Target: anti-anti-sigma factor from Gammaproteobacteria.

Target sequence: MPSGHILFAVHNGTYVLKFTGEIRAPMCATLDNFLDKMFNDNQIAAILIDLTETEYIDSTALGLIAKTSVFLQMHNHRKPIILSTNPDISRILESMGFDQVFIILDCECHEECLNELPEIEPSEHEMMEKVIAAHRVLMGLSEQNQATFKSLVEALELEQQAQGEDKI

Starting minibinder sequence: MSRRERLSERNRKLFRAFAEERGVDSFDFDDDDDLDAFREVYSRLRRQVLEEMRNSDNRRDALYALLDVYDEYRLLYIRLRSQ

The predicted pose of the binder on its target:
Amino acid sequence: MPSGHILFAVHNGTYVLKFTGEIRAPMCATLDNFLDKMFNDNQIAAILIDLTETEYIDSTALGLIAKTSVFLQMHNHRKPIILSTNPDISRILESMGFDQVFIILDCECHEECLNELPEIEPSEHEMMEKVIAAHRVLMGLSEQNQATFKSLVEALELEQQAQGEDKI
Amino acid sequence: MSRRERLSERNRKLFRAFAEERGVDSFDFDDDDDLDAFREVYSRLRRQVLEEMRNSDNRRDALYALLDVYDEYRLLYIRLRSQ
């Protein structure tokens, strides 16, 4: 069973999100719910994303993280910061164009007061919506990402339409 | 082993079987025909998993298992193109 955790701290308008272990789609509803709360904080000034203890991160989680760049650009015209010391993780980030919309630093940050995000479990329908939305955010970052994820998103959208017709 | 992990392992085995059926022992991602074959094998896997998901009692685990293999495919592609 993959073991992953998402931790957070807030200090004077700076949000720190730390991801440890393997971060995969089952955790994405928990992350997305916290991002919604974060985006409603009018005092937010900076976002720091710590991936220095991340062993694996999937495209759904990356899509949700990418929402922070879209938000902060619109909010105060800044880029969020990503910390990444694992070259495999850094290569994934660069392959998805994150270096265009994040400041990526190869360093560590010692944050002592981290709290675990409370887990939530979405319905199957809600989870499909979040997966699709996350990949659409990635597609918006570059033409390469659009080409990479277009067929997956189209297939999932067709599945979602079929589920909606069956469940109602 | 969780249900998602079992489905992900099954999907990896399917990918390998489809690649062997396609007649590809190893892919050369500088060869356009091999790259197209790799994409075709993955598309076949995606279609089969999505069909099974429609008929599954546990669509959430099937979705997660599809995403696991999709992301592994993307990571493999990135590594091979960067050699």
């Amino acid at each position: 069973m993959p073991s992953g955790h998402i931790l957070f701290a807030v200090h004077n308008g700076t949000y720190v999100l730390k991801f440890t272990g393997e971060i995969r789609a089952p955790m994405c509803a928990t992350l997305d719910n916290f991002l919604d709360k974060m985006f409603n904080d009018n005092q937010i000034a900076a976002i720091l994303i710590d991936l220095t203890e991340t062993e694996y991160i999937d495209s759904t989680a990356l899509g949700l993280i990418a929402k922070t760049s879209v938000f902060l650009q619109m909010h105060n015209h800044r880029k969020p910061i990503i910390l990444s010391t694992n070259p495999d993780i850094s290569r994934i980030l660069e392959s998805m164009g994150f270096d265009q919309v994040f400041i990526i630093l190869d360093c560590e940050c010692h944050e002592e007061c981290l709290n675990e995000l409370p887990e939530i479990e979405p319905s199957e329908h809600e989870m499909m919506e979040k997966v699709i939305a996350a990949h659409r955010v990635l597609m918006g970052l570059s033409e390469q990402n659009q080409a990479t994820f277009k067929s997956l998103v189209e297939a999932l959208e067709l599945e979602q339409q079929a589920q909606g017709e069956d469940k109602i | 082993m969780s249900r998602r992990e079992r489905l992900s392992e099954r999907n990896r085995k399917l990918f390998r079987a489809f690649a062997e059926e396609r007649g590809v022992d190893s892919f050369d991602f500088d060869d356009d025909d091999d790259l197209d074959a790799f994409r075709e094998v993955y598309s076949r896997l995606r279609r089969q998993v999505l069909e099974e998901m429609r008929n599954s009692d546990n669509r959430r685990d099937a979705l997660y298992a599809l995403l696991d293999v999709y992301d592994e495919y993307r990571l493999l592609y990135i590594r091979l193109r960067s050699q």

All structures and binding changes here came from a computational model assessing predicted interfaces, not from measurement.

## Step 1

Binder Arg39 was changed to Gln, Arg60 to Lys and Leu67 to Val. Arg39 had no stable target contact, Arg60 hydrogen-bonded to the backbone of target Pro122, and Leu67 lay against target Val131. Predicted binding went up sharply, and this variant became the current lead.

Lys60 kept the hydrogen bond, added a salt bridge to target Glu121 and packed against target Glu124 and Met127. Val67 only grazed the target. Lysine probably suited this acidic patch, though no edit was tested alone.

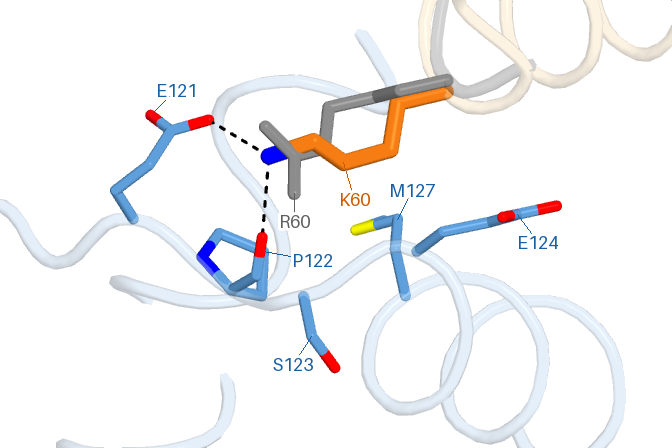
Arg60 to Lys near target Glu121, Pro122 and Glu124, with the old side chain gray, the new one orange and target residues blue. Dashes in these pictures mark polar contacts in a single prediction; the text follows the consensus of the predictions, so the two can differ.

## Step 2

Binder Gln replaced Arg at position 4, and Ser8 was changed to Arg. Arg4 had sat near the like charge of target Arg24, while Ser8 had no regular partner. The variant showed a large predicted affinity gain and became the current lead.

Gln4 made no lasting contact, and Arg8 packed against target Arg24. Relief of repulsion was at best a partial explanation, since Arg8 brought its own positive charge close; the new packing may have mattered.

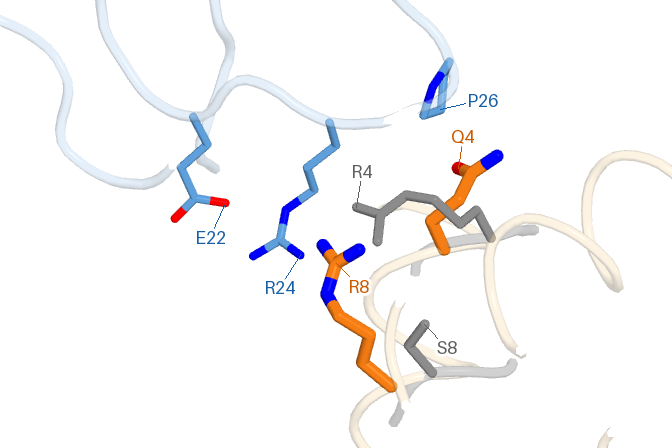
Ser8 to Arg and Arg4 to Gln, with target Glu22, Arg24 and Pro26.

## Step 3

Two edits were made to the binder: Tyr64 to Trp and Leu75 to Val. Tyr64 had rested on target Ala25, Pro26 and Met127, and Leu75 on target Ile92. The outcome was a steep decline in predicted binding.

Trp64 lay against target Arg24 instead, and that arginine lost its contacts with binder Arg8 and Asp68. Val75 made no stable contact. The larger ring may have disrupted the arrangement around the arginine.

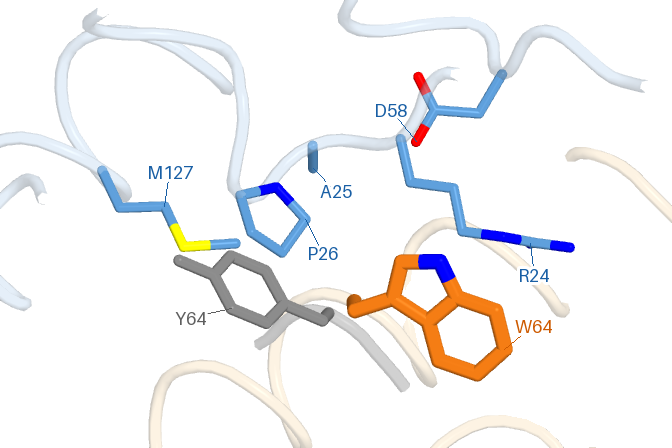
Tyr64 to Trp, with target Arg24, Ala25, Pro26 and Met127.

## Step 4

Binder Arg59, which touched target Glu124 and formed a salt bridge with target Glu159, was changed to Leu. Modelled binding fell far below the current lead's.

The variant could not be placed reliably. This single edit suggested that a positive charge between the two glutamates was important.

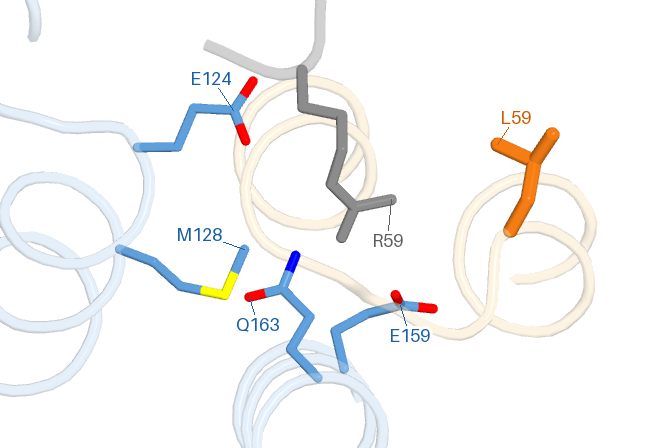
Arg59 to Leu, laid onto the earlier design's pose, with target Glu124 and Glu159.

## Step 5

The binder edits were Glu5 to Tyr, Leu63 to Phe and Val67 to Tyr. Leu63 had nestled among target Met127, Met128, Val131 and Leu156. Glu5 had brushed the target's N-terminus, and Val67 its Asp58 to Thr60 stretch, Val131 and His135. The variant showed a large predicted affinity loss.

No dependable pose emerged. Aromatic rings at binder positions 63 and 67 may have crowded the interface.

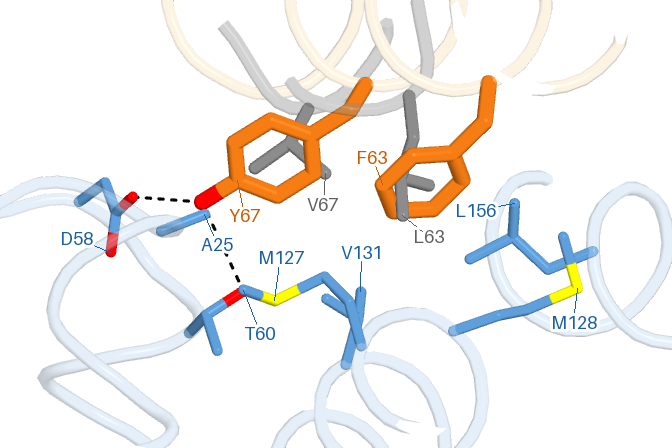
Val67 to Tyr and Leu63 to Phe, with target Asp58, Met127, Val131 and Leu156.

## Step 6

The binder received Glu5 to Phe, Arg46 to Ala and Val67 to Ser. All three old residues made only glancing contacts, Arg46 with target Ser151. The outcome was a large decline in computed binding.

The binder's placement was uncertain, and the light contacts at stake did not explain such a drop.

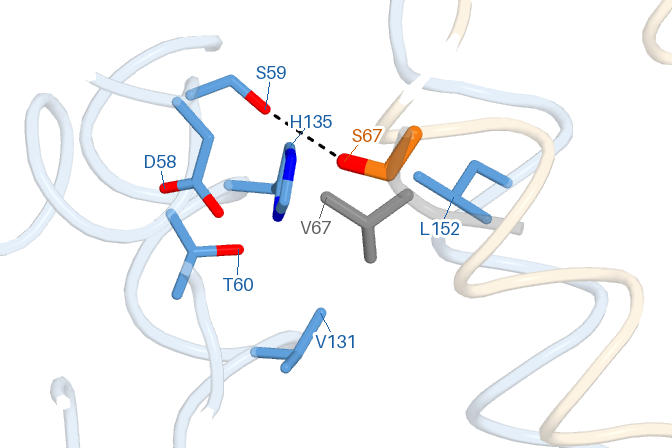
Val67 to Ser, with target Asp58, Ser59, Thr60 and Val131.

## Step 7

Binder Leu63 went to Phe, Tyr70 to His and Arg74 to Asp. Leu63 had occupied its hydrophobic patch. Tyr70 had packed against target Phe149 and Leu152, hydrogen-bonding to Ser151 and the Leu152 backbone. Arg74 had hydrogen-bonded to target Ser95 and lain along Met96, Thr148 and Phe149. Predicted binding went down sharply.

There was no trustworthy pose. Three well-connected residues changed together, one reversing its charge, so any could have been responsible.

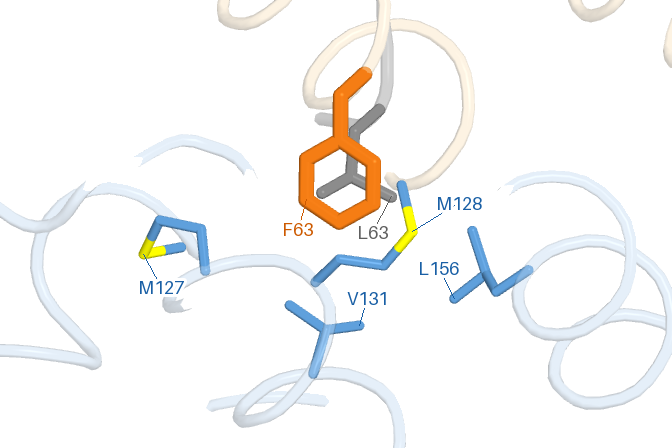
Leu63 to Phe, with target Met127, Met128, Val131 and Leu156.

## Step 8

Binder Asp28, a loop residue without a stable target contact, was changed to Lys. Predicted affinity was about level with the current lead, which was retained.

Lys28 also found no partner, probably explaining why the charge reversal mattered little.

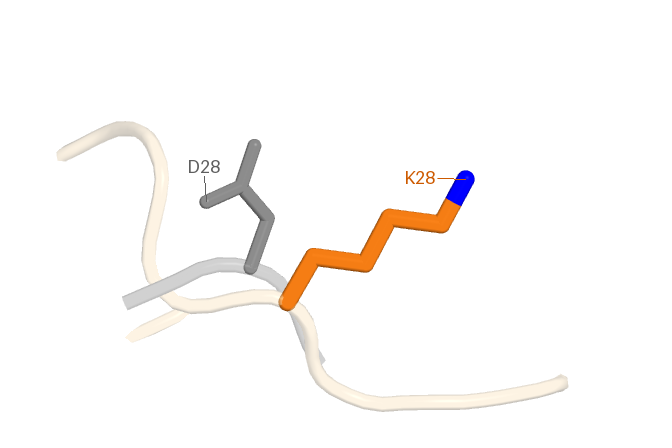
Asp28 to Lys, with no target residue close enough to draw.

## Step 9

The binder was edited from Leu50 to Glu and Tyr70 to His. Leu50 had rested on target Ala155, and Tyr70 had engaged target Phe149, Ser151 and Leu152. The outcome was a decline in modelled binding.

Glu50 barely reached the alanine, likely a poor partner for a carboxylate. His70 kept the ring packing but hydrogen-bonded to the backbone of target Thr148 instead. Binder Arg74 lost its contacts with target Ser95, Met96 and Thr148. Either edit could have contributed.

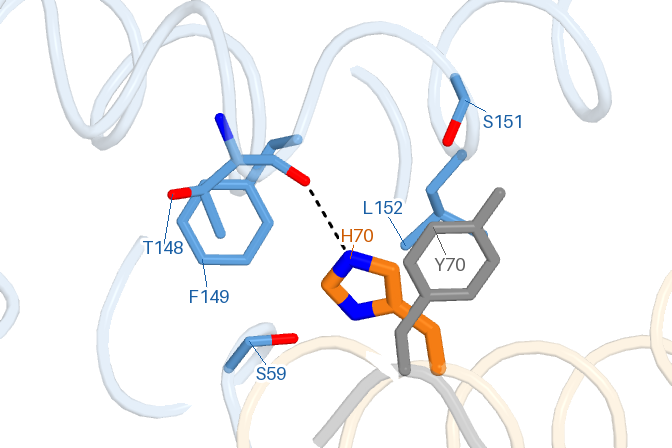
Tyr70 to His, with target Thr148, Phe149, Ser151 and Leu152.

## Step 10

Binder Arg46, which grazed target Ser151, went to Ser, and Leu75, which touched target Ile92, went to Ile. Predicted binding was down against the current lead.

Ser46 had no lasting contact, Ile75 shifted to target Tyr56, and binder Tyr70 lost its hydrogen bond to the target Leu152 backbone. These changes may have outweighed new packing between binder Ile78 and target Ser95.

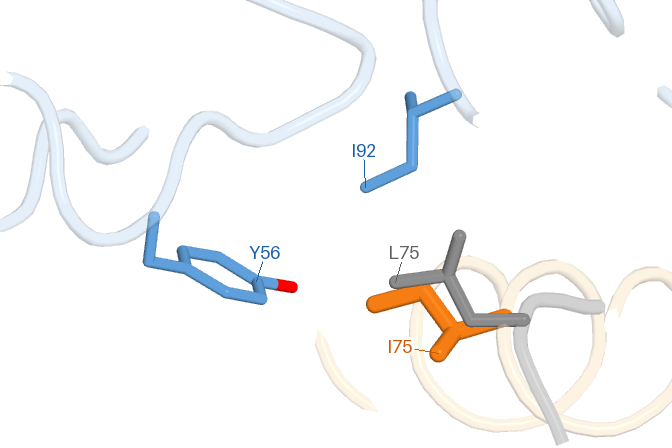
Leu75 to Ile, with target Tyr56 and Ile92.

## Step 11

The binder edits were Leu50 to Arg and Asp68 to Asn. Leu50 had touched target Ala155, and Asp68 had formed a salt bridge with target Arg24 while sitting near target Asp58. The variant suffered a large predicted affinity loss.

The model settled on no clear pose. Losing the salt bridge, placing a charge at a nonpolar contact, or both could have been the cause.

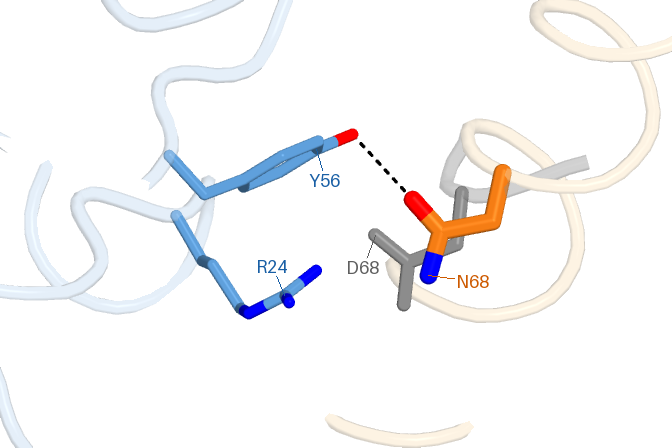
Asp68 to Asn, with target Arg24 and Tyr56.

## Step 12

One edit was made to the binder: Phe27 to Gly, at a loop position with no consistent target contact. The outcome was an improvement in predicted binding, and the variant became the current lead.

Gly27 made no stable contact either. Elsewhere, binder Tyr77 met target Thr148 and binder Ile78 met target Gln144, while binder Leu75 left target Ile92. A more flexible loop may have let the third helix settle differently.

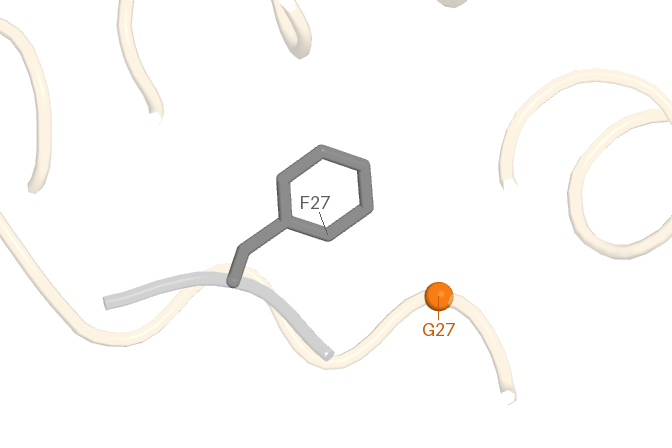
Phe27 to Gly, with the old binder laid onto the new pose and no target residue close enough to draw.

## Step 13

Binder Lys60 was changed to Glu and Leu75 to Met. Lys60 had paired with target Glu121 and contacted Pro122, Glu124 and Met127; Leu75 now only skimmed target Ser95. Computed binding dropped far below the current lead's.

No reliable complex was predicted. Repulsion between Glu60 and the target's glutamates was the likeliest cause, although Met75 was not tested separately.

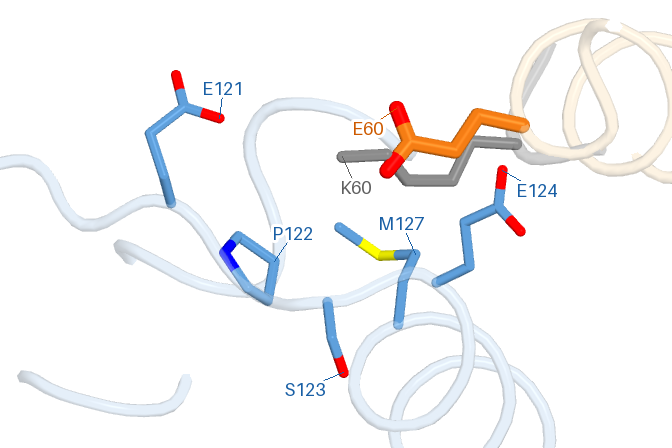
Lys60 to Glu, with target Glu121, Pro122 and Glu124.

## Step 14

The binder edits were Gln4 to Tyr and Tyr70 to Thr. Gln4 had no regular partner, whereas Tyr70 combined packing with hydrogen bonds to target Ser151 and Leu152. The variant showed a heavy loss of predicted affinity.

Tyr4 reached target Pro26. Thr70 still touched target Phe149 and Leu152 but made neither hydrogen bond, and binder Tyr77 and Ile78 lost their recently gained contacts. Threonine was plausibly too short to replace tyrosine, though Tyr4 may have contributed.

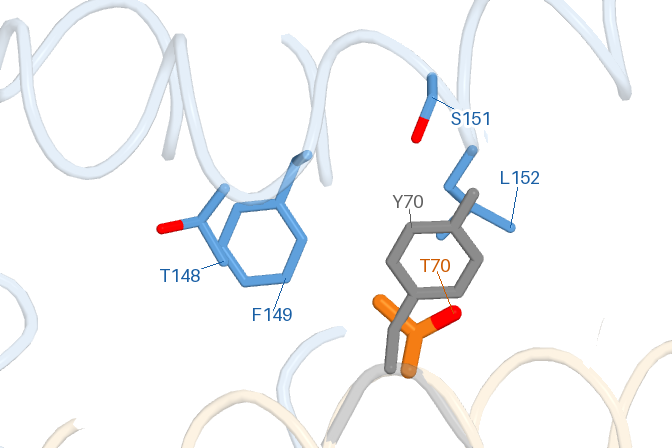
Tyr70 to Thr, with target Phe149, Ser151 and Leu152.

## Step 15

The binder received Met1 to Tyr, Arg74 to Gln and Ile78 to Val. Met1 had no stable contact, Arg74 spanned target Ser95, Met96, Thr148 and Phe149, and Ile78 touched target Gln144. The outcome was a steep decline in predicted binding.

Gln74 retained only target Thr148, Val78 scarcely reached target Gln144, and binder Tyr70 lost target Phe149. The two shorter side chains probably left this region poorly packed.

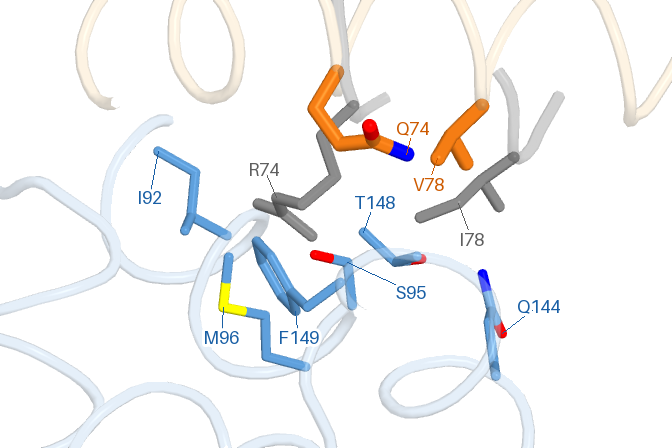
Arg74 to Gln and Ile78 to Val, with target Ser95, Met96, Gln144, Thr148 and Phe149.

## Step 16

Binder Arg46 went to Met, Asp71 to Ser and Leu76 to Val. Arg46 had by now hydrogen-bonded to target Ser151. Asp71 had sat against target Asp58 and Ser59, hydrogen-bonding to the serine's backbone and side chain. Leu76 had no steady partner. Modelled binding went down sharply.

Ser71 kept the hydrogen bonds and removed a like-charge pairing, but no longer packed against target Ser59. Met46 lost target Ser151, and binder Arg74, Tyr77 and Ile78 changed or lost contacts. These scattered losses may have outweighed the charge relief.

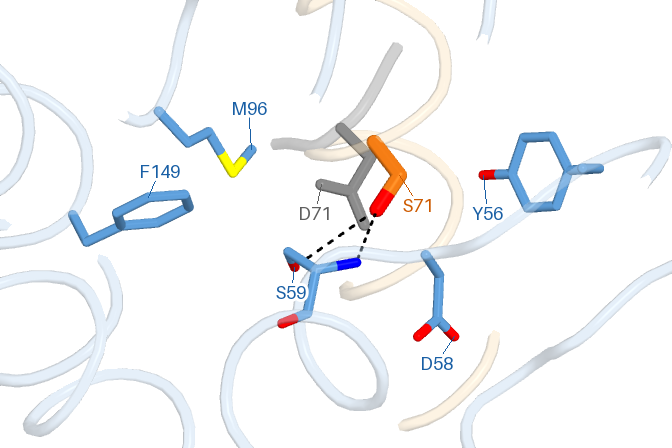
Asp71 to Ser, with target Tyr56, Asp58 and Ser59.

## Final design

The best design came from step 12, with predicted binding far above the start. It carried Arg4 to Gln, Ser8 to Arg, Phe27 to Gly, Arg39 to Gln, Arg60 to Lys and Leu67 to Val.

Final sequence: MSRQERLRERNRKLFRAFAEERGVDSGDFDDDDDLDAFQEVYSRLRRQVLEEMRNSDNRKDALYALVDVYDEYRLLYIRLRSQ

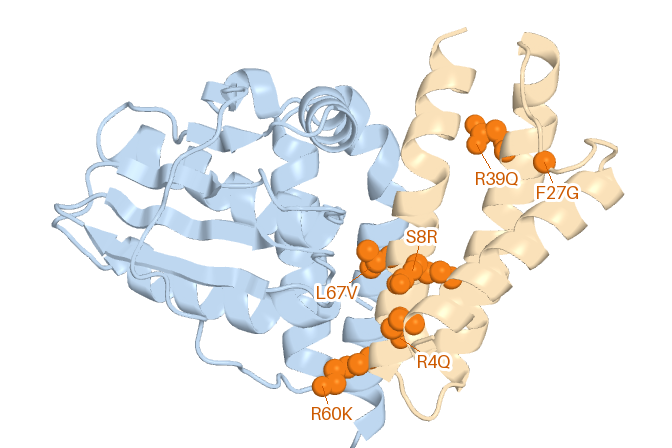
The final complex, with the target pale blue, the binder pale orange and side chains differing from the start as orange spheres.

The predictions favored an interface carried mainly by the binder's third helix. Its positive Arg59 and Lys60 faced target Glu121, Glu124 and Glu159, and its aliphatic Leu63 filled the patch around target Met127 and Val131. Binder Tyr64 covered target Ala25 and Pro26, while binder Asp68 and Arg8 engaged target Arg24. Farther along, binder Tyr70, Asp71 and Arg74 each combined packing with hydrogen bonds. On the second helix, nonpolar Leu50 met target Ala155.

The predictions disfavored variants that removed or reversed charge at binder positions 59, 60, 68 or 74, enlarged 63 or 64, shortened 70 or 71, or put a charge at 50. Among those edits only Arg59 to Leu was tested alone, so the other preferences remained inferences from combined edits.